# Side-chain replacements in a minibinder against an Aliivibrio outer membrane protein

## The starting design

The starting design is a helical minibinder of 92 residues. Its target is an outer membrane beta-barrel domain-containing protein from Aliivibrio.

Target sequence: MRQLYLLLTILFSISAHADKSGYYITTNIENSSVTFLGSQTDLDGGYNIKGGYDFPISDTFYMSVELEYNNMGRFDFDWRNKNQYATSHVDAHFFGANLKYRAYMFESDFFITSMFGYGYYYLDMDVDFYLEDGQLGYIGKGSQSESALGLSYGFEAGYDLSKHITLTAGHNIARAIMDGIGYDFGTTYVGLTYNF

Starting binder sequence: MKMIFLFFIIAELQENIDDPEIAEEKIEKVLEVLSKKPVMDNEELEEKLKKAFKKLLKIVKNGKDGEIDEEEVEEVLEIIFEVMYKVLQSNN

This is the structural model for those sequences.
């Protein structure tokens, strides 16, 4: 009888936390940077979309499995040498999955999350070439794509504004090795989650 | 075929050409990458690229005792530009 009471109490506690569990969709705006070979540049125009499921573990702890598309944004660089001019941009993307561990603080709607991610990082470069050898003019374009598996770790703070709406902000770091060259990504983000 | 890091490093190099120690470091990183694995499928163009960066390294090292000769740098960068253009055109 006592063991049955303990089991029912645990199940009831899990049931009480079911209001914070279920399917969700998240969107963030973000500011990312990429570092390789000791050089760092900022990416413009980043955002992500995530979808996942929250599992109740206890009154204060939740675990999530999610899929993510991340348009990390674009960085531009050009160079000019005498009559030669090249303009290029590189777009960075991520597709993958995250495992999240969320803990509520102070018996409140405020939480802290640790995240681990795994998936594919893609860099897509487009270059336009120009010559000024007696005339200004476009002479052609080229493109190059690179991809690799990467791992990420992140930290997030959030607040449940309602049963359905959660505000989050966080930071994620990642590393991908593309043909022997390490790319380190750092992302700061803010966003909203809709809980179904 | 990994040209993205080359374009980025060349842009960074041009921004830092006035600092011979920074320029030398970046050129040495490029040469290290080029020595380990091919970055393009065209062996002739890759060797031309390596030769150009080696010449650029020599120019930068000589500039440590004085000012870097900007005309020599421009001549080498013209070669690098032509190689990068040809490689990206041949890729598609």
């Amino acid at each position: 009888m006592r063991q049955l009471y303990l089991l029912l109490t645990i199940l009831f506690s899990i049931s009480a936390h079911a209001d914070k569990s279920g399917y969700y969709i998240t969107t963030n705006i973000e500011n990312s940077s990429v570092t390789f070979l000791g050089s760092q540049t900022d990416l413009d125009g980043g955002y992500n979309i995530k979808g996942g499921y929250d599992f109740p573990i206890s009154d204060t702890f939740y675990m999530s499995v999610e899929l993510e598309y991340n348009n990390m944004g674009r960085f531009d660089f050009d160079w000019r040498n005498k009559n030669q001019y090249a303009t290029s941009h590189v777009d960075a993307h991520f597709f993958g999955a995250n495992l999240k561990y969320r803990a509520y603080m102070f018996e409140s709607d405020f939480f802290i999350t640790s995240m681990f991610g795994y998936g594919y990082y893609y860099l897509d470069m487009d270059v336009d070439f120009y010559l000024e050898d007696g005339q200004l003019g476009y002479i052609g374009k080229g493109s190059q794509s690179e991809s690799a598996l990467g791992l990420s770790y992140g930290f997030e703070a959030g607040y449940d504004l309602s049963k359905h709406i959660t505000l989050t902000a966080g930071h994620n770091i990642a590393r991908a090795i593309m043909d022997g060259i390490g790319y380190d990504f750092g992302t700061t983000y803010v966003g909203l989650t809709y809980n179904f | 075929m990994k040209m993205i890091f080359l374009f980025f490093i060349i842009a960074e190099l041009q921004e830092n050409i006035d600092d011979p120690e920074i320029a030398e470091e970046k050129i040495e990183k490029v040469l290290e990458v080029l020595s380990k694995k091919p970055v393009m499928d065209n062996e002739e163009l890759e060797e031309k690229l390596k030769k150009a960066f080696k010449k650029l390294l020599k120019i930068v090292k000589n500039g440590k005792d004085g000012e870097i000769d900007e005309e020599e740098v421009e001549e080498v960068l013209e070669i690098i530009f032509e190689v990068m253009y040809k490689v990206l055109q041949s890729n598609n």

All structures and outcomes here are computer predictions, with no laboratory measurement behind them.

The binder lies mainly against the target's strands. Helix 1 sets Ile4, Phe5, Phe7 and Phe8 on a largely hydrophobic surface that includes target Phe36, Phe77 and Met125. Helix 4 places Phe81, Tyr85 and Leu88 around target Phe129, and helix 2 reaches target Leu37, Ser39 and Ile181. Each mutant is compared with the reference, the best design so far, which is initially the starting design.

## Glu12Asp

Binder Glu12, in helix 1, rests against target Ser39. The Glu12Asp mutant is predicted to bind about as strongly as the reference and is not kept. Aspartate keeps the contact and adds a hydrogen bond to the serine, so either acid appears to suit this polar spot.

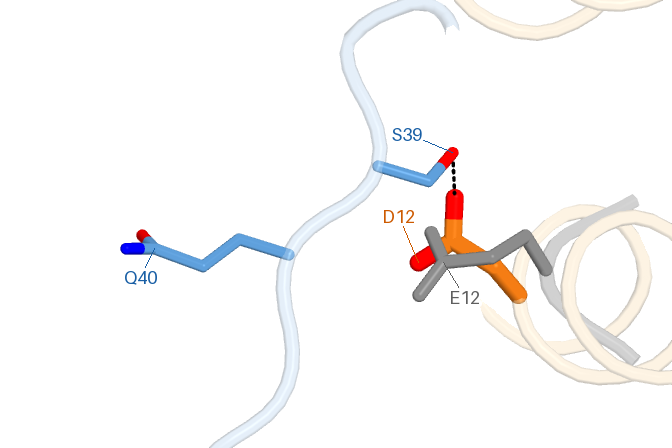
Glu12Asp beside target Ser39 and Gln40, with the old side chain in gray, the new one in orange and target residues in blue. These views use one predicted model apiece and draw its polar contacts as dashes; only those that persist from model to model count as bonds in the text.

## Phe8Met

Binder Phe8, in helix 1, packs against target Phe36, Ser39, Thr41, Phe75 and Phe77. Phe8Met is expected to leave the strength of the complex essentially unchanged, and the reference stands. Methionine still reaches the target phenylalanines, though not Ser39 or Thr41, which suggests that an aromatic ring is unnecessary here.

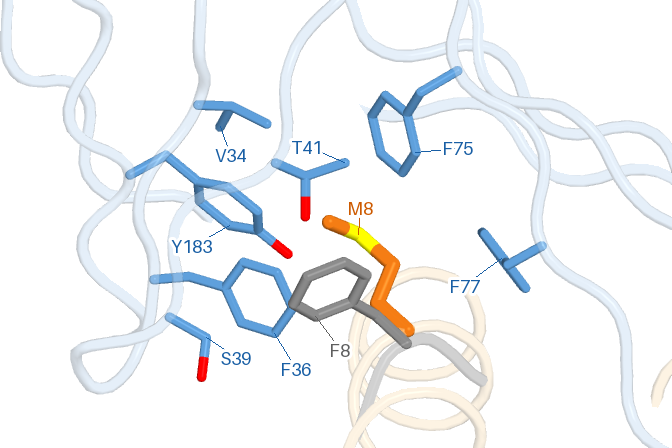
Phe8Met with target Phe36, Ser39, Thr41, Phe75 and Phe77.

## Phe8Ile/Ala11Ser/Phe81Leu

Phe8 changes together with Ala11, which touches target Phe77, and helix 4's Phe81, which meets target Trp79, Gln84, Tyr85 and Phe129. By the model's reckoning, this mutant is a weaker binder than the reference, and it is set aside. Ile8 retains only target Phe75 and Phe77, Ser11 puts a hydroxyl beside Phe77, and Leu81 loses target Tyr85. Thinner hydrophobic packing may be responsible, but no single replacement can be blamed.

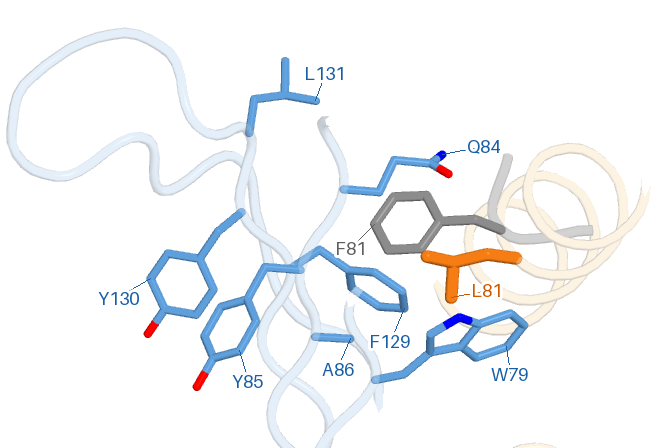
Phe81Leu with target Trp79, Gln84, Tyr85 and Phe129.

## Phe8Lys/Glu78Gln

Another replacement of Phe8 is paired with one at Glu78 in helix 4, which forms a salt bridge with target Lys82 and contacts target Gln84. It seems from the prediction that this mutant binds more strongly, and it becomes the reference.

Lys8 lies against target Phe75 and Phe77, where its long hydrocarbon stem can plausibly stand in for the ring. Gln78 gives up the salt bridge but keeps its contacts with Gln84. Binder Met1 also moves onto target Leu123, Tyr183 and Phe185. That new packing may help, though the two replacements cannot be judged separately.

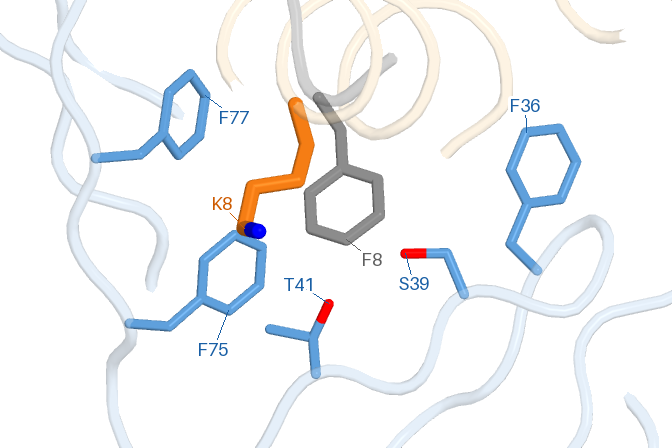
Phe8Lys with target Phe36, Thr41, Phe75 and Phe77.

## Met1Ser/Ile80Leu/Asn92Gln

Binder Met1 now packs against target Leu123, Glu146, Met178, Tyr183 and Phe185. Ile80, in helix 4, touches target Trp79, and the terminal Asn92 grazes target Lys141 to Ser143. These replacements are expected to make little difference to binding and are not kept. Ser1 trades the packing for a hydrogen bond to target Gln144, while Leu80 and Gln92 behave like their predecessors. The methionine's packing therefore looks dispensable, despite its extent.

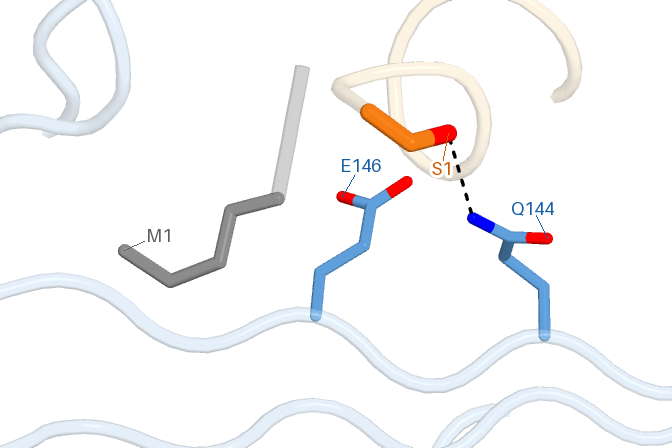
Met1Ser near target Gln144 and Glu146, with the old binder laid onto the new pose.

## Glu74Gln

Binder Glu74, in helix 4, touches the target's loop residue Lys82 and hydrogen-bonds to its backbone. The model rates Glu74Gln about as good a binder as the reference, which stays. Glutamine preserves that bond and adds one to target Asn81, so a negative charge seems unnecessary here.

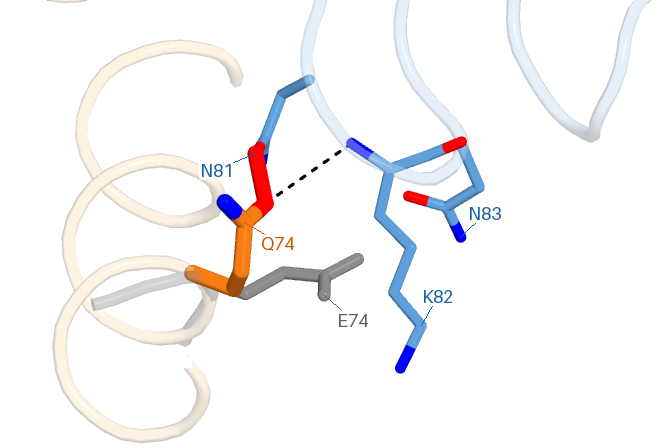
Glu74Gln beside target Asn81, Lys82 and Asn83.

## Glu15Gly

Binder Glu15, in helix 1, has no steady contact with the target. The Glu15Gly mutant appears to bind about as strongly as the reference in the prediction and is not adopted. Glycine makes no steady contact either. Although it tends to destabilize helices, it seems tolerated at this position outside the interface.

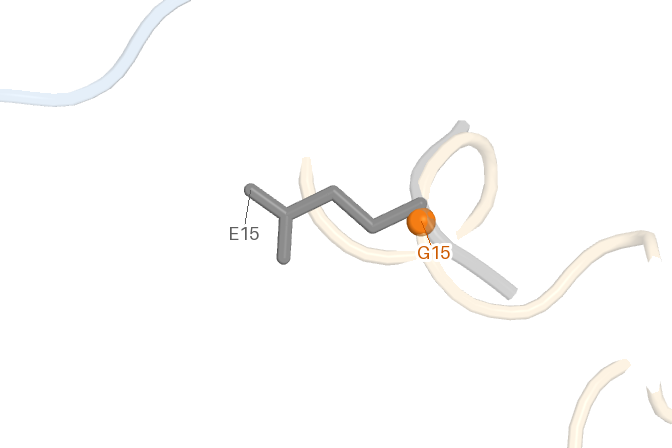
Glu15Gly, with no target residue close enough to be drawn.

## Phe7His/Glu12Asp/Asn91Asp

Binder Phe7 packs against target Phe77 and Met125, and Glu12 now hydrogen-bonds to target Ser39. Asn91, in helix 4, bonds to target Gln144 and the backbone of Ser143. Together the replacements are expected to weaken the complex, and they are dropped.

His7 contacts target Phe77, Val127 and Ser88 but leaves Met125. Asp12 keeps its bond, while Asp91 loses those of the asparagine. Since Glu12Asp alone was neutral earlier, the likelier causes are a polar ring on a hydrophobic patch and the loss of a hydrogen-bond donor at position 91.

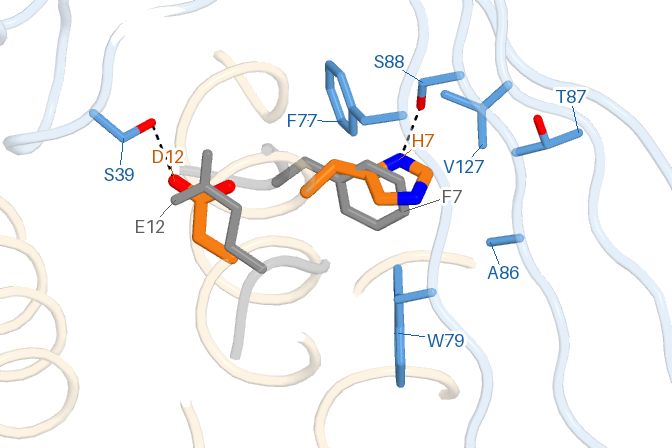
Phe7His and Glu12Asp with target Ser39, Phe77, Ser88 and Val127.

## Met1Glu/Phe5His

Met1, with its packing around target Tyr183, changes alongside helix 1's Phe5, which sits among target Val34, Phe36, Phe75, Leu123 and Tyr183. By the model's reckoning, the mutant is a far weaker binder, and the reference stands.

The pose shifts. His5 lies by target Leu37 and Ile181 and hydrogen-bonds to Tyr183, while Glu1 only brushes target Gln144, Glu146 and Asp179. Met1 was replaceable in an earlier mutant, so the loss probably reflects removal of Phe5 from its hydrophobic site, repulsion between Glu1 and the target's acids, or both.

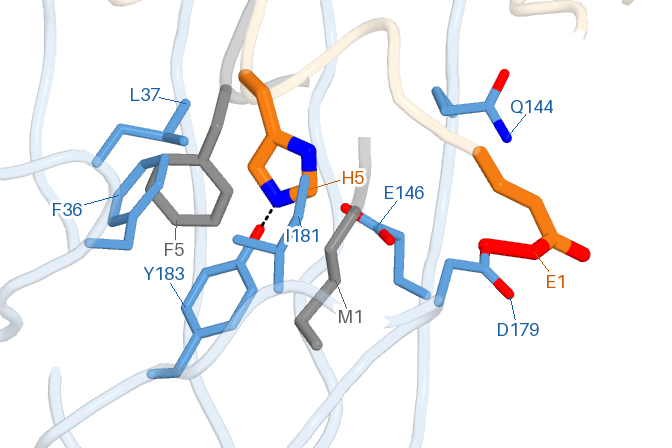
Met1Glu and Phe5His near target Phe36, Glu146, Asp179 and Tyr183, with the old binder laid onto the new pose.

## Leu88Phe

Binder Leu88, in helix 4, rests on target Met125, Val127, Phe129 and Gly142. It seems that Leu88Phe lowers the predicted affinity, and it is not kept. The ring retains these neighbors and adds target Ser143 and Gln144, but binder Ile80 loses touch with target Trp79. The bulkier residue may disturb the seating of helix 4, so that wider contact gives no better fit.

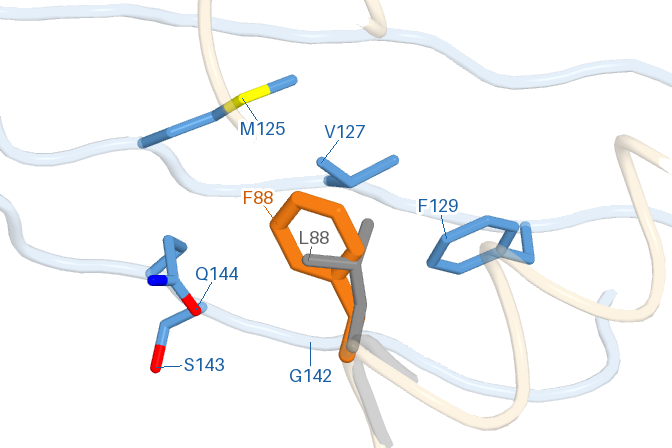
Leu88Phe with target Met125, Val127, Phe129 and Gly142 to Gln144.

## Glu74Pro/Phe81Pro/Asn91Met

All three positions lie in helix 4. Glu74 bonds to target Lys82, Phe81 packs among target Trp79, Gln84, Tyr85 and Phe129, and Asn91 bonds to target Ser143 and Gln144. The combination is expected to weaken the complex and is discarded.

Pro74 has no steady contact, Pro81 meets only target Asn81, and Met91 touches Gln144 without hydrogen bonding. Proline cannot donate a backbone hydrogen bond, so distortion of the helix may compound these losses.

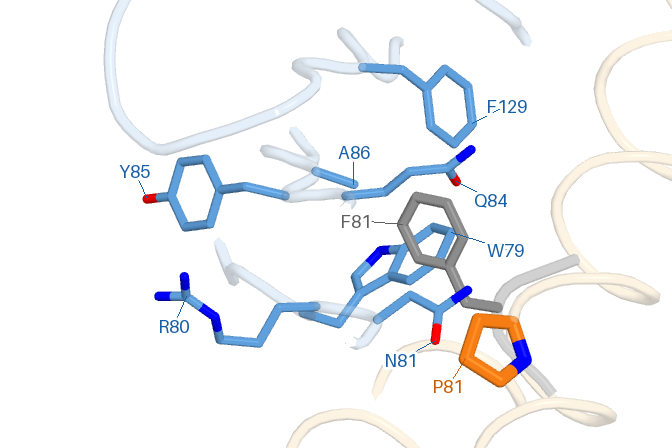
Phe81Pro with target Trp79, Asn81, Gln84, Tyr85 and Phe129.

## Glu12Lys/Met84Val/Tyr85Glu

Binder Glu12 bonds to target Ser39. In helix 4, Met84 grazes target Phe129, while binder Tyr85 packs against target Phe129 and Ile139 and bonds to the latter's backbone. The model makes this mutant a far weaker binder, and the reference stays. It cannot be placed on the target with confidence, so its contacts are unknown. A charged glutamate facing hydrophobic residues is a plausible cause, but the other replacements may contribute.

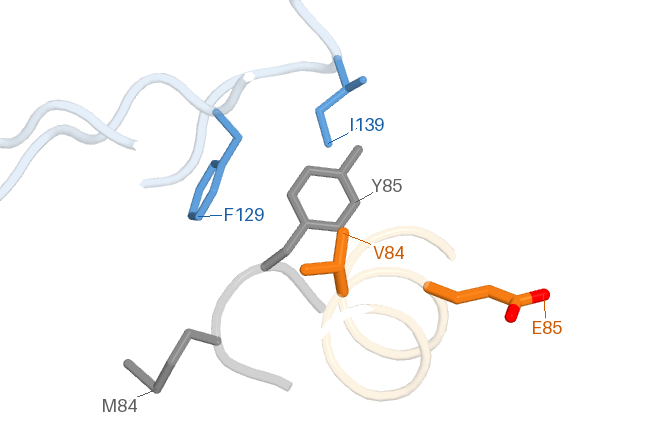
Tyr85Glu and Met84Val near target Phe129 and Ile139, with the mutant laid onto the earlier design's pose.

## Ile4Leu/Ile10Val/Glu74Gln

Binder Ile4 packs against target Val90, Leu123, Met125, Gln144 and Glu146, and its backbone bonds to Glu146. Ile10 touches target Trp79, and Glu74 contacts target Lys82. The mutant is predicted to bind less strongly than the reference and is set aside.

Leu4 contacts target Phe77, Val90 and Met125 and loses the Glu146 bond. Val10 still reaches Trp79, and Gln74 meets target Asn81 and Lys82. Glu74Gln alone was neutral, which points toward the helix 1 replacements, perhaps especially Ile4Leu.

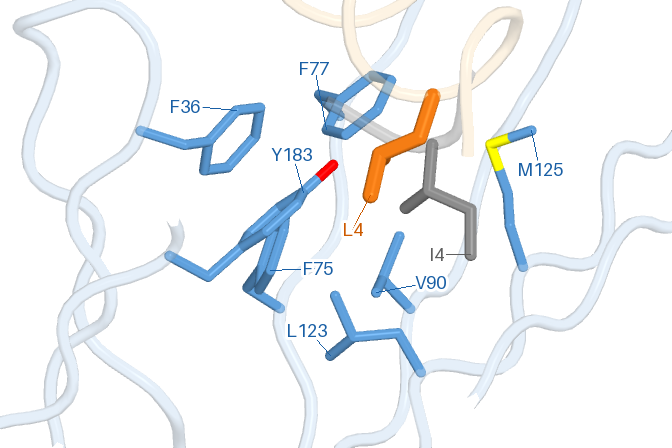
Ile4Leu with target Phe77, Val90, Leu123 and Met125.

## Met1Ser/Lys2Pro/Glu74Asn

In the loop before helix 1, Met1 packs around target Tyr183, while Lys2 touches target Ile181 and bonds through its backbone to target Glu146 and Tyr183. Glu74 contacts target Lys82. These replacements are expected to strengthen the complex, and the mutant becomes the reference.

Ser1 and Asn74 make only glancing contacts, whereas Pro2 packs against target Phe36 and Met178. Binder Lys8 also gains a hydrogen bond to target Thr41. Proline may offer a rigid, hydrophobic lead into the helix, although its effect is not isolated.

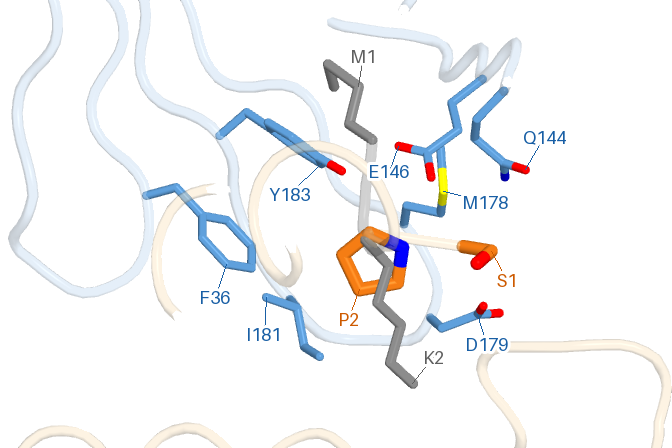
Met1Ser and Lys2Pro near target Phe36, Glu146, Met178 and Tyr183, with the old binder laid onto the new pose.

## Ile4Leu/Ile9Ala

Ile4 keeps its earlier contacts and also touches target Asp124, while Ile9, in helix 1, packs against target Phe36 and Leu37. By the model's reckoning, the mutant is a weaker binder, and it is not kept.

Leu4 reaches toward target Phe36, Phe77 and Tyr183 and again loses the Glu146 bond, while Ala9 only skims target Leu37. Both mutants carrying Leu4 fare worse, suggesting that isoleucine's shape matters, though neither tests it alone.

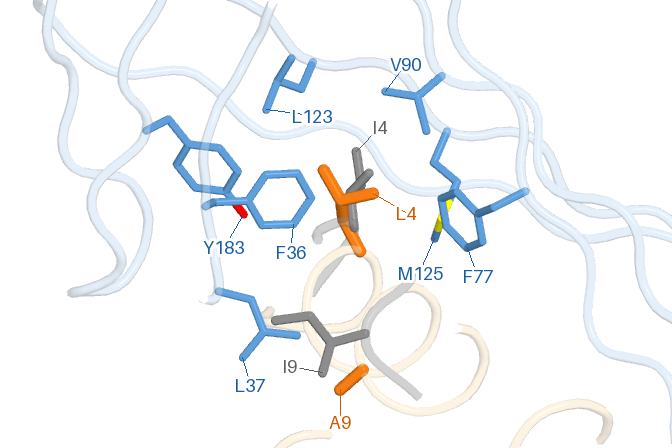
Ile4Leu and Ile9Ala with target Phe36, Leu37, Phe77, Val90 and Tyr183.

## Gln14Ala

Binder Gln14, in helix 1, touches target Trp79 and hydrogen-bonds to the backbone of target Arg80. It seems that Gln14Ala raises the predicted affinity, and it becomes the reference. Alanine loses the bond but stays against Trp79, while binder Phe7 gains contact with target Phe129 and Val33 with target Phe36. A small, helix-favoring side chain may let the binder settle better against the tryptophan.

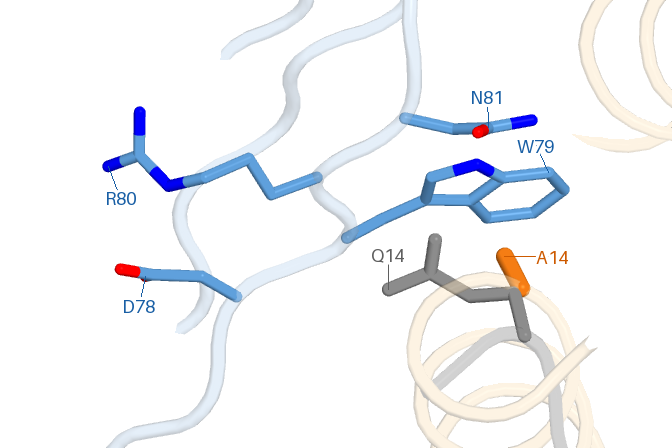
Gln14Ala beside target Trp79, Arg80 and Asn81.

## The final design

The best design carries Met1Ser/Lys2Pro/Phe8Lys/Gln14Ala/Glu74Asn/Glu78Gln. It is predicted to bind far more strongly than the starting design, with a confidently modelled interface.

Final binder sequence: SPMIFLFKIIAELAENIDDPEIAEEKIEKVLEVLSKKPVMDNEELEEKLKKAFKKLLKIVKNGKDGEIDEEEVNEVLQIIFEVMYKVLQSNN

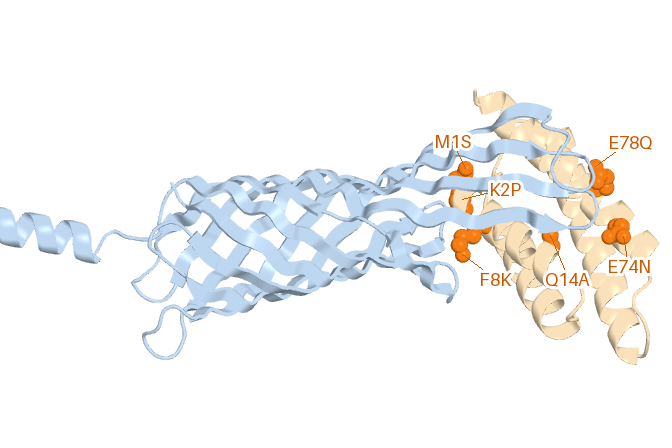
The whole final complex, with the target in pale blue, the binder in pale orange and side chains that differ from the start as orange spheres.

## What the target wants from a binder

The predictions favor hydrophobic packing across the target's strands by helices 1 and 4. In helix 1, that means isoleucine at position 4 against target Val90, Leu123 and Met125, phenylalanine at 5 against target Phe36 and Phe75, and phenylalanine at 7 against target Phe77 and Met125. In helix 4, it means aromatic residues at 81 and 85 and leucine at 88 around target Phe129, with Asn91 bonding to target Ser143 and Gln144. Most of these preferences are inferred from combined replacements.

Alanine is favored over glutamine at position 14, beside target Trp79. Position 8 accepts a long, flexible side chain, and proline at 2 belongs to a favored combination. Positions 1, 15 and 74 tolerate some change, and the salt bridge from position 78 appears dispensable.

The predictions disfavor extra bulk at 88 and, less certainly, leucine at 4, polar or charged residues at 5, 7 and 85, proline within helix 4, and an acidic residue at position 1 near target Glu146 and Asp179.